# Side-chain changes in a nanobody directed at a GIY-YIG domain

A surface that mixes hydrocarbon with charge sets a binder two chemical tasks: covering the nonpolar side chains, and leaving the polar ones in contact with water or a suitable partner. The site considered here, on a GIY-YIG domain-containing protein from Aetokthonos hydrillicola, is such a surface. All structures and outcomes below are computed, and none rests on a binding measurement.

Target sequence: MYNNLSFSYVPFQTPSGNRYTYIAYLITPFTGFSHAAGNYMFAYKLPYGQWQVLYVGQTNDFAARFSNHHKLNSAIKKGATHILVRVNDNEIARKLEEFEMIAWLTPELNELLKYY

Starting nanobody: EVQLVESGGGLVQPGGSLRLSCAASGRTSGLSVMGWFRQAPGQEREFVALISLVYDATDYSDSAKGRFTISRDNAKNTVYLQMNSLKPEDTGVYFCAALDRGDPSDLYWGQGTQVTVSS

Modelled complex:
């Protein structure tokens, strides 16, 4: 992953007790990502170290996904300041993590899940 | 350390139904998502259905929507896949998967159960 900016670690602990640590990168014209696979979020920071997550996704290629992402501009308009990423080469694990985070965080820009 | 055991597969005619079960045992309290994936010969595993064990939210692949229903029974730590209106293209090995991203595990799989849809 090619970065020339500082970053911060963002731990998420789901209600089931799973822990996922993401790396938060500020969105700038110079922010670039590698072709690594992983999970990602579009978000902004709240007081007291909290985060408002606007979109949750996964990809087999960060660089390709972010070059023309249909929700990225929408997220920026809603106040997103950072892209949060977590590298994971296992496609099925990425899909399950994505689903867990969507079900938990109910991000504004994701399609609503069907709840019983 | 979670063990997943699938059952309920078999041979069925087109238009028929099957109910798959996935029984989870071991340290199940940390599981947050379970689901079903399938694999036809010569193909990669593909997503079929997911269920959140915390919120009971569900999601389906396009091919499963309207025909398959995922559900669970917390008293038995079991997730089900009700498959109706089965087609030959549904043939494959169906795997139960569970996500536990706590230390030290990543992703758990069952051994799979064969579903064959043919006349």
């Amino acid at each position: 992953m090619y970065n020339n900016l500082s970053f911060s670690y963002v731990p998420f602990q789901t209600p089931s007790g799973n822990r996922y640590t993401y790396i938060a990168y500020l969105i700038t014209p110079f922010t670039g990502f590698s072709h690594a696979a992983g999970n990602y979020m579009f978000a902004y920071k709240l007081p007291y170290g909290q985060w408002q997550v606007l979109y949750v996704g996964q990809t087999n290629d960060f660089a390709a996904r972010f070059s023309n992402h249909h929700k990225l501009n929408s997220a920026i308009k809603k106040g997103a300041t950072h892209i949060l990423v977590r590298v994971n080469d296992n496609e099925i694990a990425r899909k399950l993590e994505e689903f867990e985070m969507i079900a938990w965080l109910t991000p504004e820009l994701n399609e609503l899940l069907k709840y019983y | 350390e979670v063990q997943l055991v699938e059952s309920g597969g078999g041979l069925v005619q087109p238009g028929g139904s099957l109910r798959l079960s996935c029984a989870a045992s071991g340290r199940t309290s940390g599981l947050s998502v379970m689901g079903w994936f399938r694999q036809a010969p010569g193909q990669e595993r593909e997503f079929v259905a997911l269920i959140s064990l915390v919120y009971d939210a569900t999601d389906y692949s396009d091919s499963a929507k309207g025909r398959f229903t995922i559900s669970r029974d917390n008293a038995k730590n079991t997730v089900y896949l009700q498959m109706n209106s089965l087609k030959p293209e549904d043939t494959g090995v169906y795997f139960c998967a569970a996500l536990d991203r706590g230390d030290p595990s990543d992703l758990y799989w069952g051994q799979g159960t064969q579903v064959t849809v043919s006349s």

Numbering is sequential along each chain, rather than by an antibody scheme. The nanobody's binding loops, CDR1 to CDR3, and its framework lie against a target helix that includes Ile92, Leu96, Phe99 and Glu100. Each round changes only the binder and is compared with the best design so far.

## Round 1: Leu99Ile/Asp103Asn/Ser105Asp

All three changes fall in CDR3, where Leu99 rests on target Leu96 and neither Asp103 nor Ser105 has a lasting contact. Carrying them, the binder is predicted to attach about as firmly as before, and the starting design stays.

Ile99 still meets target Leu96, and Asn103 remains free. Asp105 forms a salt bridge with target Arg86 but also approaches target Glu97, so repulsion may offset the attraction.

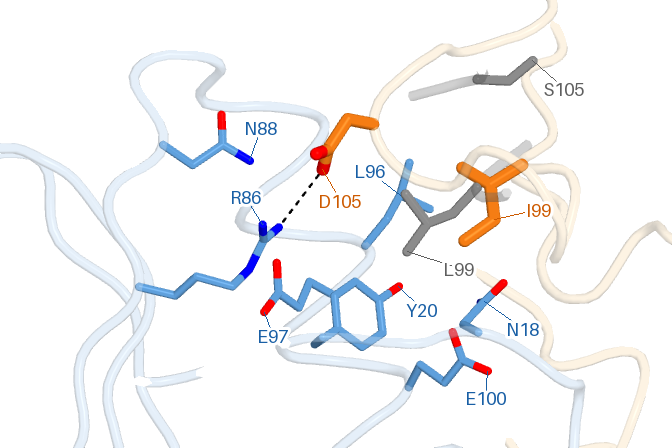
Leu99Ile and Ser105Asp near target Arg86, Leu96 and Glu97, with old side chains gray, new ones orange and target residues blue. Only one of the repeated predictions is pictured each time, with dashes for its possible hydrogen bonds; the text counts only contacts that most of the models share.

## Round 2: Ser32Tyr/Leu50Val/Arg101Tyr

Ser32 in CDR1 hydrogen-bonds to target Asn18 and Glu100, Leu50 in CDR2 covers target Lys95, Leu96 and Phe99, and the backbone of Arg101 in CDR3 bonds to target Asn18. The predicted verdict on binding is much worse.

No reliable placement emerges. Tyrosine may be too large for the serine's polar niche, although any of the changes could be responsible.

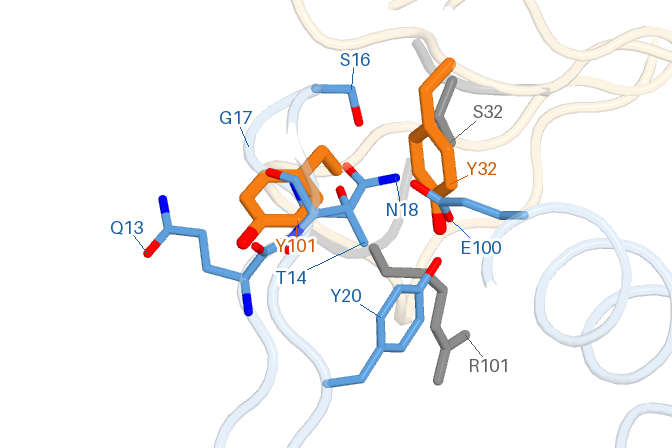
Ser32Tyr and Arg101Tyr, overlaid on the earlier pose, near target Ser16, Asn18 and Glu100.

## Round 3: Leu50Ser/Leu99Val

Both binder leucines touch target Leu96, and Leu50 also reaches target Lys95 and Phe99. With both replaced, modelled binding is sharply reduced.

The complex is too uncertain to read. Shortening both side chains plausibly leaves the helix's nonpolar face poorly covered.

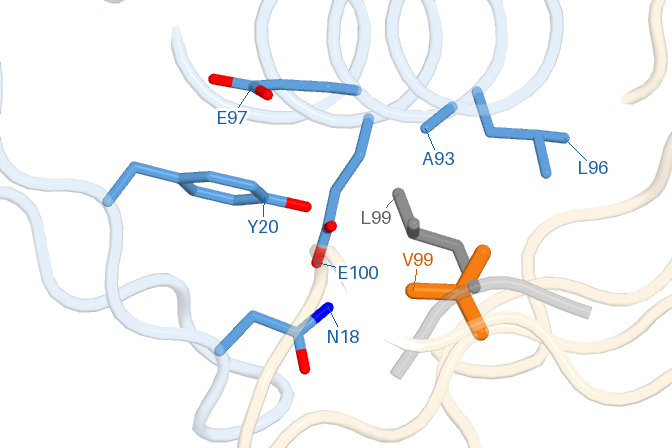
Leu99Val near target Ala93, Leu96 and Glu100.

## Round 4: Ser52Thr/Leu107Asn

Ser52 in CDR2 lies against target Phe99, and Leu107 in CDR3 against target Ile92 and Ala93. According to the model, this pair greatly diminishes binding.

The binder finds no dependable position. An amide would be a poor partner for those hydrocarbon side chains, though threonine's added methyl group may also interfere.

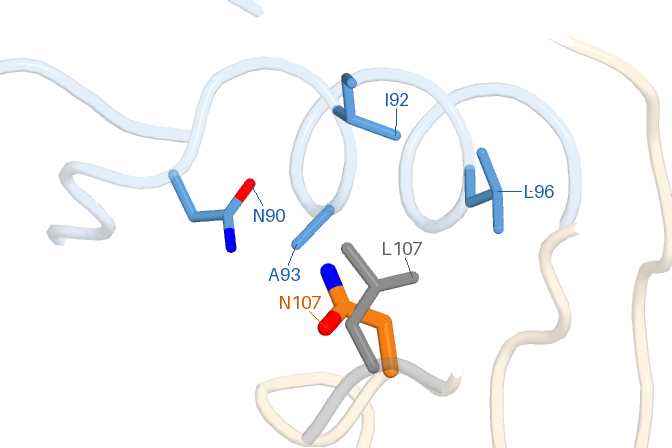
Leu107Asn, overlaid on the earlier pose, near target Ile92, Ala93 and Leu96.

## Round 5: Val33Met/Gly102His/Leu107Asn

Val33 in CDR1 sits against target Leu96, Phe99 and Glu100. In CDR3, Gly102 grazes target Asn18 and Leu107 covers target Ile92 and Ala93. Predicted binding after these changes is worse than that of the best design so far.

The pose is again unresolved. Asn107 is common to this loss and the previous one, which casts suspicion on it without isolating it.

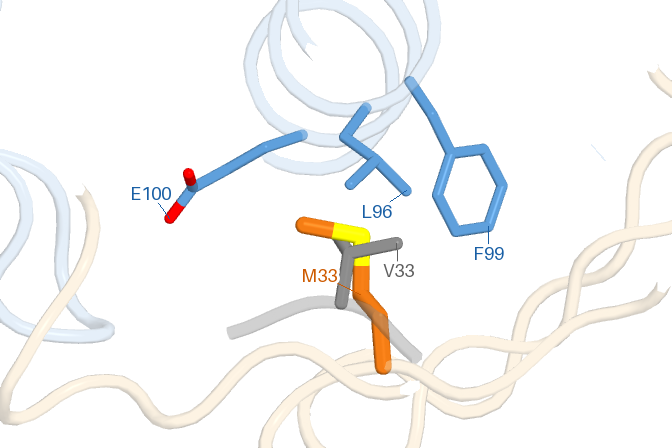
Val33Met near target Leu96, Phe99 and Glu100.

## Round 6: Ser105Asp/Leu107Ala

Ser105 has no persistent partner, while Leu107 lies on target Ile92 and Ala93. Carrying Ser105Asp/Leu107Ala, the binder is expected to attach far more firmly, and this becomes the best design so far.

Ala107 touches only target Ala93. Asp105 pairs with target Arg86 and rests on target Asn88, without the close approach to target Glu97 seen in round 1. The backbone of binder Pro104 also bonds to target Arg86. A smaller, still nonpolar residue at 107 may let CDR3 settle against this strand.

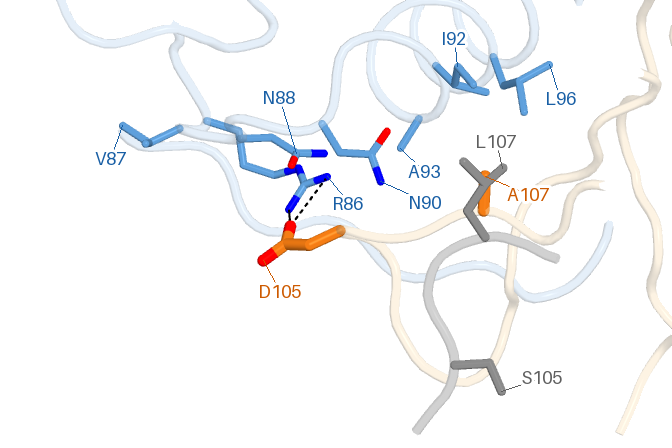
Leu107Ala and Ser105Asp near target Arg86, Asn88, Ile92 and Ala93.

## Round 7: Asp56Pro/Leu99Val

Asp56 in CDR2 only brushes target Tyr115, whereas Leu99 now spans target Leu96, Glu97 and Glu100. The computed verdict is much weaker binding.

No trustworthy arrangement results. As in round 3, valine may reach too little of the helix, but proline's constraint on the backbone could also contribute.

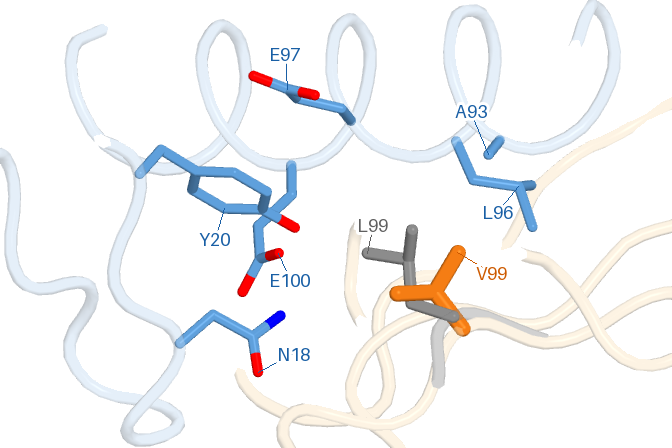
Leu99Val near target Leu96, Glu97 and Glu100.

## Round 8: Gly30Ser/Asp56Gly/Asp105Ser

Gly30 in CDR1 skims target Ser16 and Asn18, Asp56 skims target Tyr115, and Asp105 holds the salt bridge to target Arg86. With these changes applied, predicted binding is roughly maintained, and the round 6 design stays.

Ser30 finds no regular partner, while Gly56 makes a main-chain hydrogen bond with target Tyr116. Ser105 hydrogen-bonds to target Arg86 and, through the backbone, to target Asn88. The salt bridge thus appears replaceable, which points to Ala107 as the likelier source of the round 6 gain.

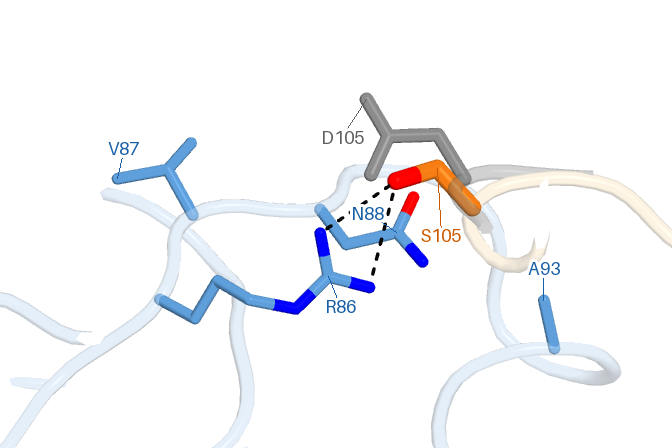
Asp105Ser near target Arg86 and Asn88.

## Round 9: Leu99Phe/Asp106Asn

Leu99 contacts target Leu96, Glu97 and Glu100, and Asp106 in CDR3 hydrogen-bonds to target Asn90. The model suggests that the pair diminishes binding.

The binder shifts, with Phe99 lying on target Ile92 and Leu96 and Asn106 left unpaired. Binder Ser32 loses its bonds to target Asn18 and Glu100, although binder Tyr55 gains one to that glutamate. The ring may fit only by displacing the binder.

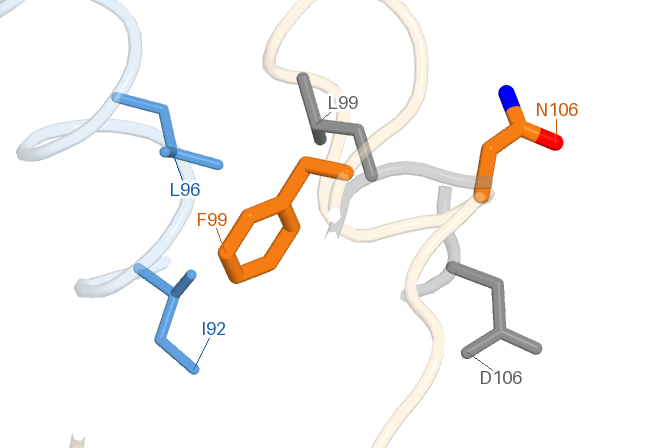
Leu99Phe and Asp106Asn, with the old binder overlaid on the new pose, near target Ile92 and Leu96.

## Round 10: Met34Leu/Pro104Glu/Asp105Tyr

Met34 in CDR1 has marginal contact with target Leu96. Pro104 rests on target Tyr20, and both it and Asp105 bond to target Arg86. Binding after these changes is predicted to be worse than that of the best design so far.

Leu34 remains marginal. Glu104 keeps the backbone bond but lies against target Arg19 instead of Tyr20, while Tyr105 engages target Asn88 without bonding to Arg86. Losing both the aromatic contact and a polar partner for the arginine may explain the decline.

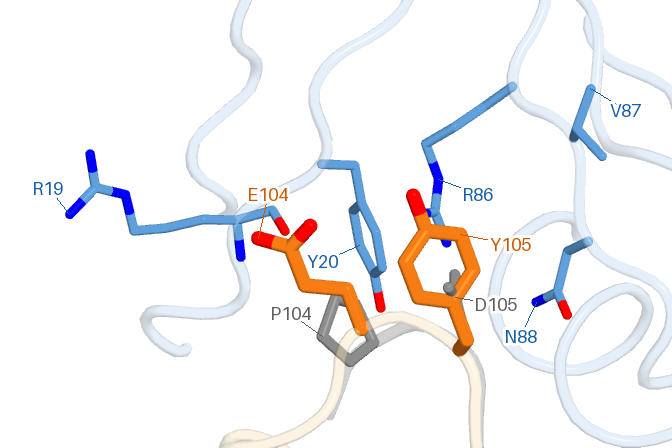
Asp105Tyr and Pro104Glu near target Arg19, Tyr20, Arg86 and Asn88.

## Round 11: Tyr55Val/Ala97Tyr/Leu99Arg

Tyr55 in CDR2 leans on target Ala103 and Trp104. In CDR3, Ala97 just reaches target Ile92 and Leu96, and Leu99 lies along the same helix. Carrying these changes, the binder is predicted to attach far less firmly.

Its placement is uncertain. Removing an aromatic contact while crowding the helix with larger side chains could account for this.

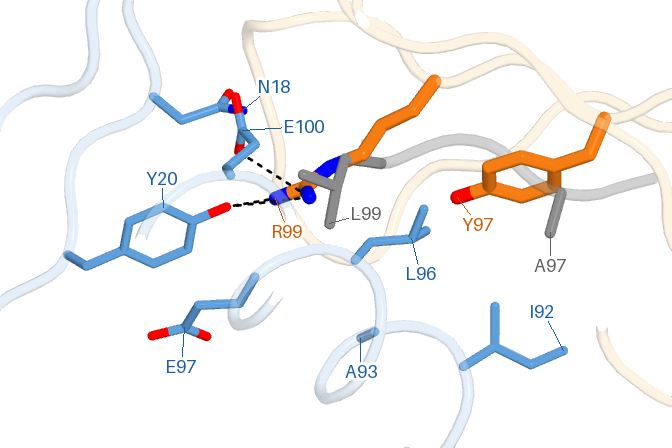
Leu99Arg and Ala97Tyr near target Ile92, Leu96 and Glu97.

## Round 12: Ser32Asp/Ser52Trp/Leu99Pro

Ser32 bonds to target Asn18 and Glu100, Ser52 lightly touches target Phe99 and Ala103, and Leu99 covers target Leu96 and nearby glutamates. The modelled verdict is a large loss of binding.

Without a credible structure, the causes remain conjectural: Asp32 could repel target Glu100, tryptophan could crowd the helix, and proline could distort CDR3.

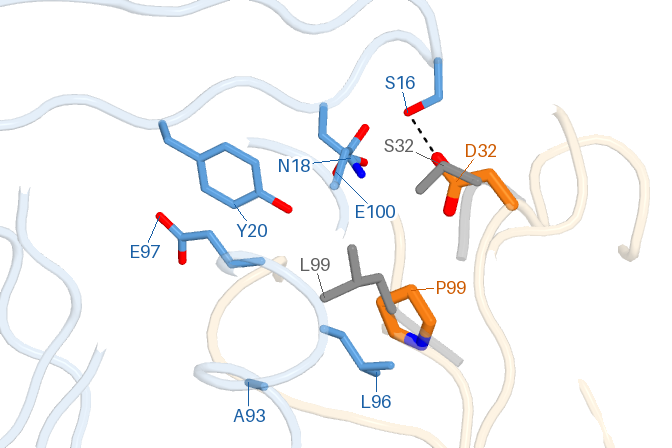
Leu99Pro and Ser32Asp near target Asn18, Leu96 and Glu100.

## Round 13: Leu99Ile/Asp103Asn/Pro104Val

Leu99 meets target Leu96, Glu97 and Glu100, Asp103 has no stable contact, and Pro104 engages target Tyr20 and Arg86. With these changes applied, predicted binding is enhanced, giving a new best design so far.

Ile99 touches only target Leu96, and Asn103 stays free. Val104 gives up the backbone bond to target Arg86 but covers target Asn18 and Tyr20, while binder Asp105 gains a backbone bond to target Asn88. Valine's fit is a plausible cause, since the other two changes accompanied no gain in round 1, though in a different background.

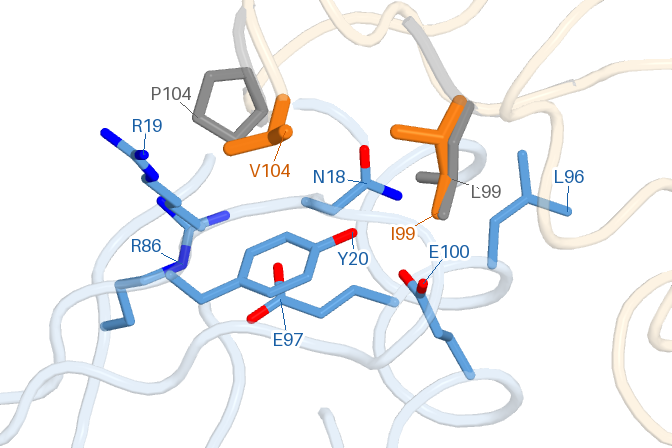
Leu99Ile and Pro104Val near target Asn18, Tyr20, Arg86 and Leu96.

## Round 14: Asp56Pro/Ile99Asp

Asp56 makes glancing contact with target Lys114, Tyr115 and Tyr116, and Ile99 rests on target Leu96. According to the model, the pair has little effect on binding, so the round 13 design stays.

Pro56 lies against target Tyr116, with a main-chain hydrogen bond between them. Asp99 bonds to target Asn18 but sits near the like-charged target Glu100. Gains and costs may cancel, and position 99 apparently need not be nonpolar.

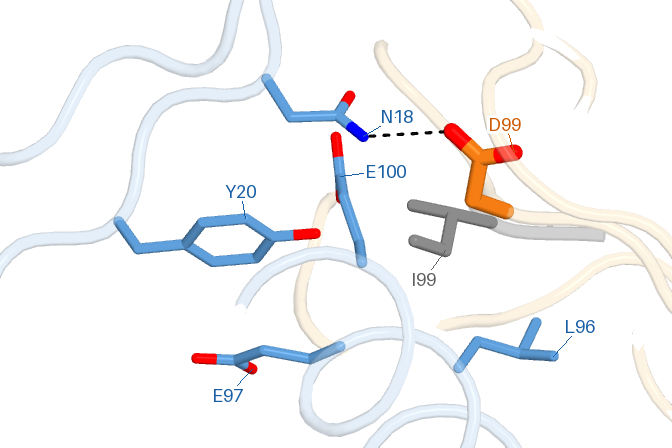
Ile99Asp near target Asn18, Leu96 and Glu100.

## Round 15: Asp56Pro/Ile99His/Val104Ile

Asp56 again starts at the fringe of the target's C-terminus, with Ile99 on target Leu96 and Val104 on target Asn18 and Tyr20. Computed binding after these changes is far worse than that of the best design so far.

Pro56 behaves as in round 14, and Ile104 keeps valine's partners. His99 bonds to target Tyr20 and touches target Leu96 and Glu97. Binder Val33 loses target Leu96, and binder Asp105 its backbone bond to target Asn88. Crowding around target Tyr20 is possible, but the contacts hardly explain so large a loss.

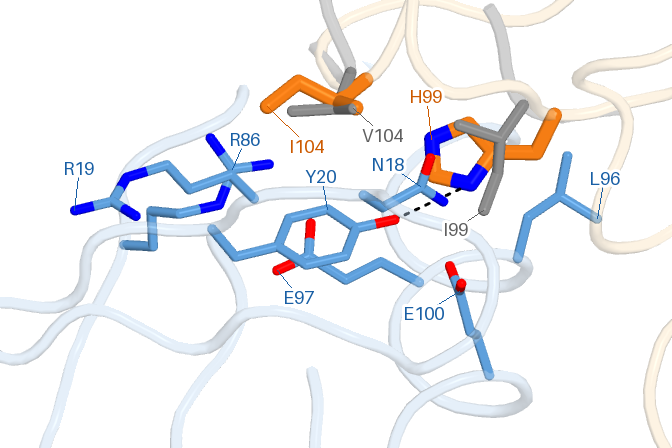
Val104Ile and Ile99His near target Asn18, Tyr20, Leu96 and Glu97.

## Round 16: Leu50Met/Val104Pro

Leu50 covers target Lys95 and Phe99, and Val104 covers target Asn18 and Tyr20. Carrying Leu50Met/Val104Pro, the binder is expected to attach far less firmly.

Both new residues keep those partners and Met50 adds target Leu96, while binder Asp105 no longer rests on target Asn88. These modest differences leave the size of the decline unexplained.

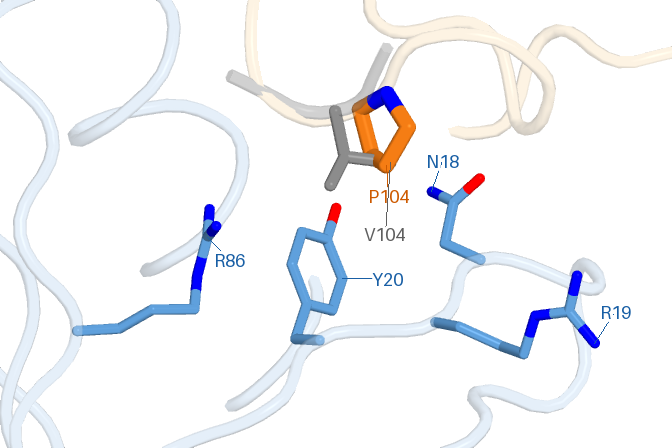
Val104Pro near target Asn18, Tyr20 and Arg86.

## The resulting design and what the target asks of a binder

The best design overall is that of round 13, carrying Leu99Ile/Asp103Asn/Pro104Val/Ser105Asp/Leu107Ala. Its modelled interface is confident, and it is predicted to bind far better than the starting nanobody.

Final sequence: EVQLVESGGGLVQPGGSLRLSCAASGRTSGLSVMGWFRQAPGQEREFVALISLVYDATDYSDSAKGRFTISRDNAKNTVYLQMNSLKPEDTGVYFCAAIDRGNVDDAYWGQGTQVTVSS

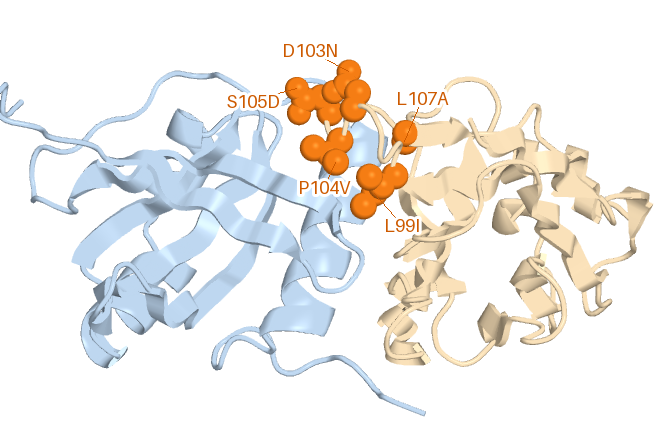
The whole final complex, with the target pale blue, the binder pale orange and side chains that differ from the start as orange spheres.

The predictions favor nonpolar cover for target Ile92, Lys95, Leu96 and Phe99, supplied by binder Val33, Leu50 and Ile99 and framework Phe37 and Phe47. At the margins, they favor keeping the small hydroxyl-bearing Ser32 for target Asn18 and Glu100, the ring of Tyr55 for target Trp104, and the main-chain bond from Thr58 to target Lys114.

In CDR3, they favor alanine at 107, valine at 104 against target Tyr20, and a small polar partner for target Arg86 at 105, either aspartate or serine. Position 99 suits isoleucine or leucine and tolerates aspartate in one combination.

The changes to avoid are asparagine at 107, bulk or negative charge at 32, replacement of Leu50, and rings, arginine or valine at 99. Each was tried only alongside other changes, so these cautions remain inferences from predicted binding.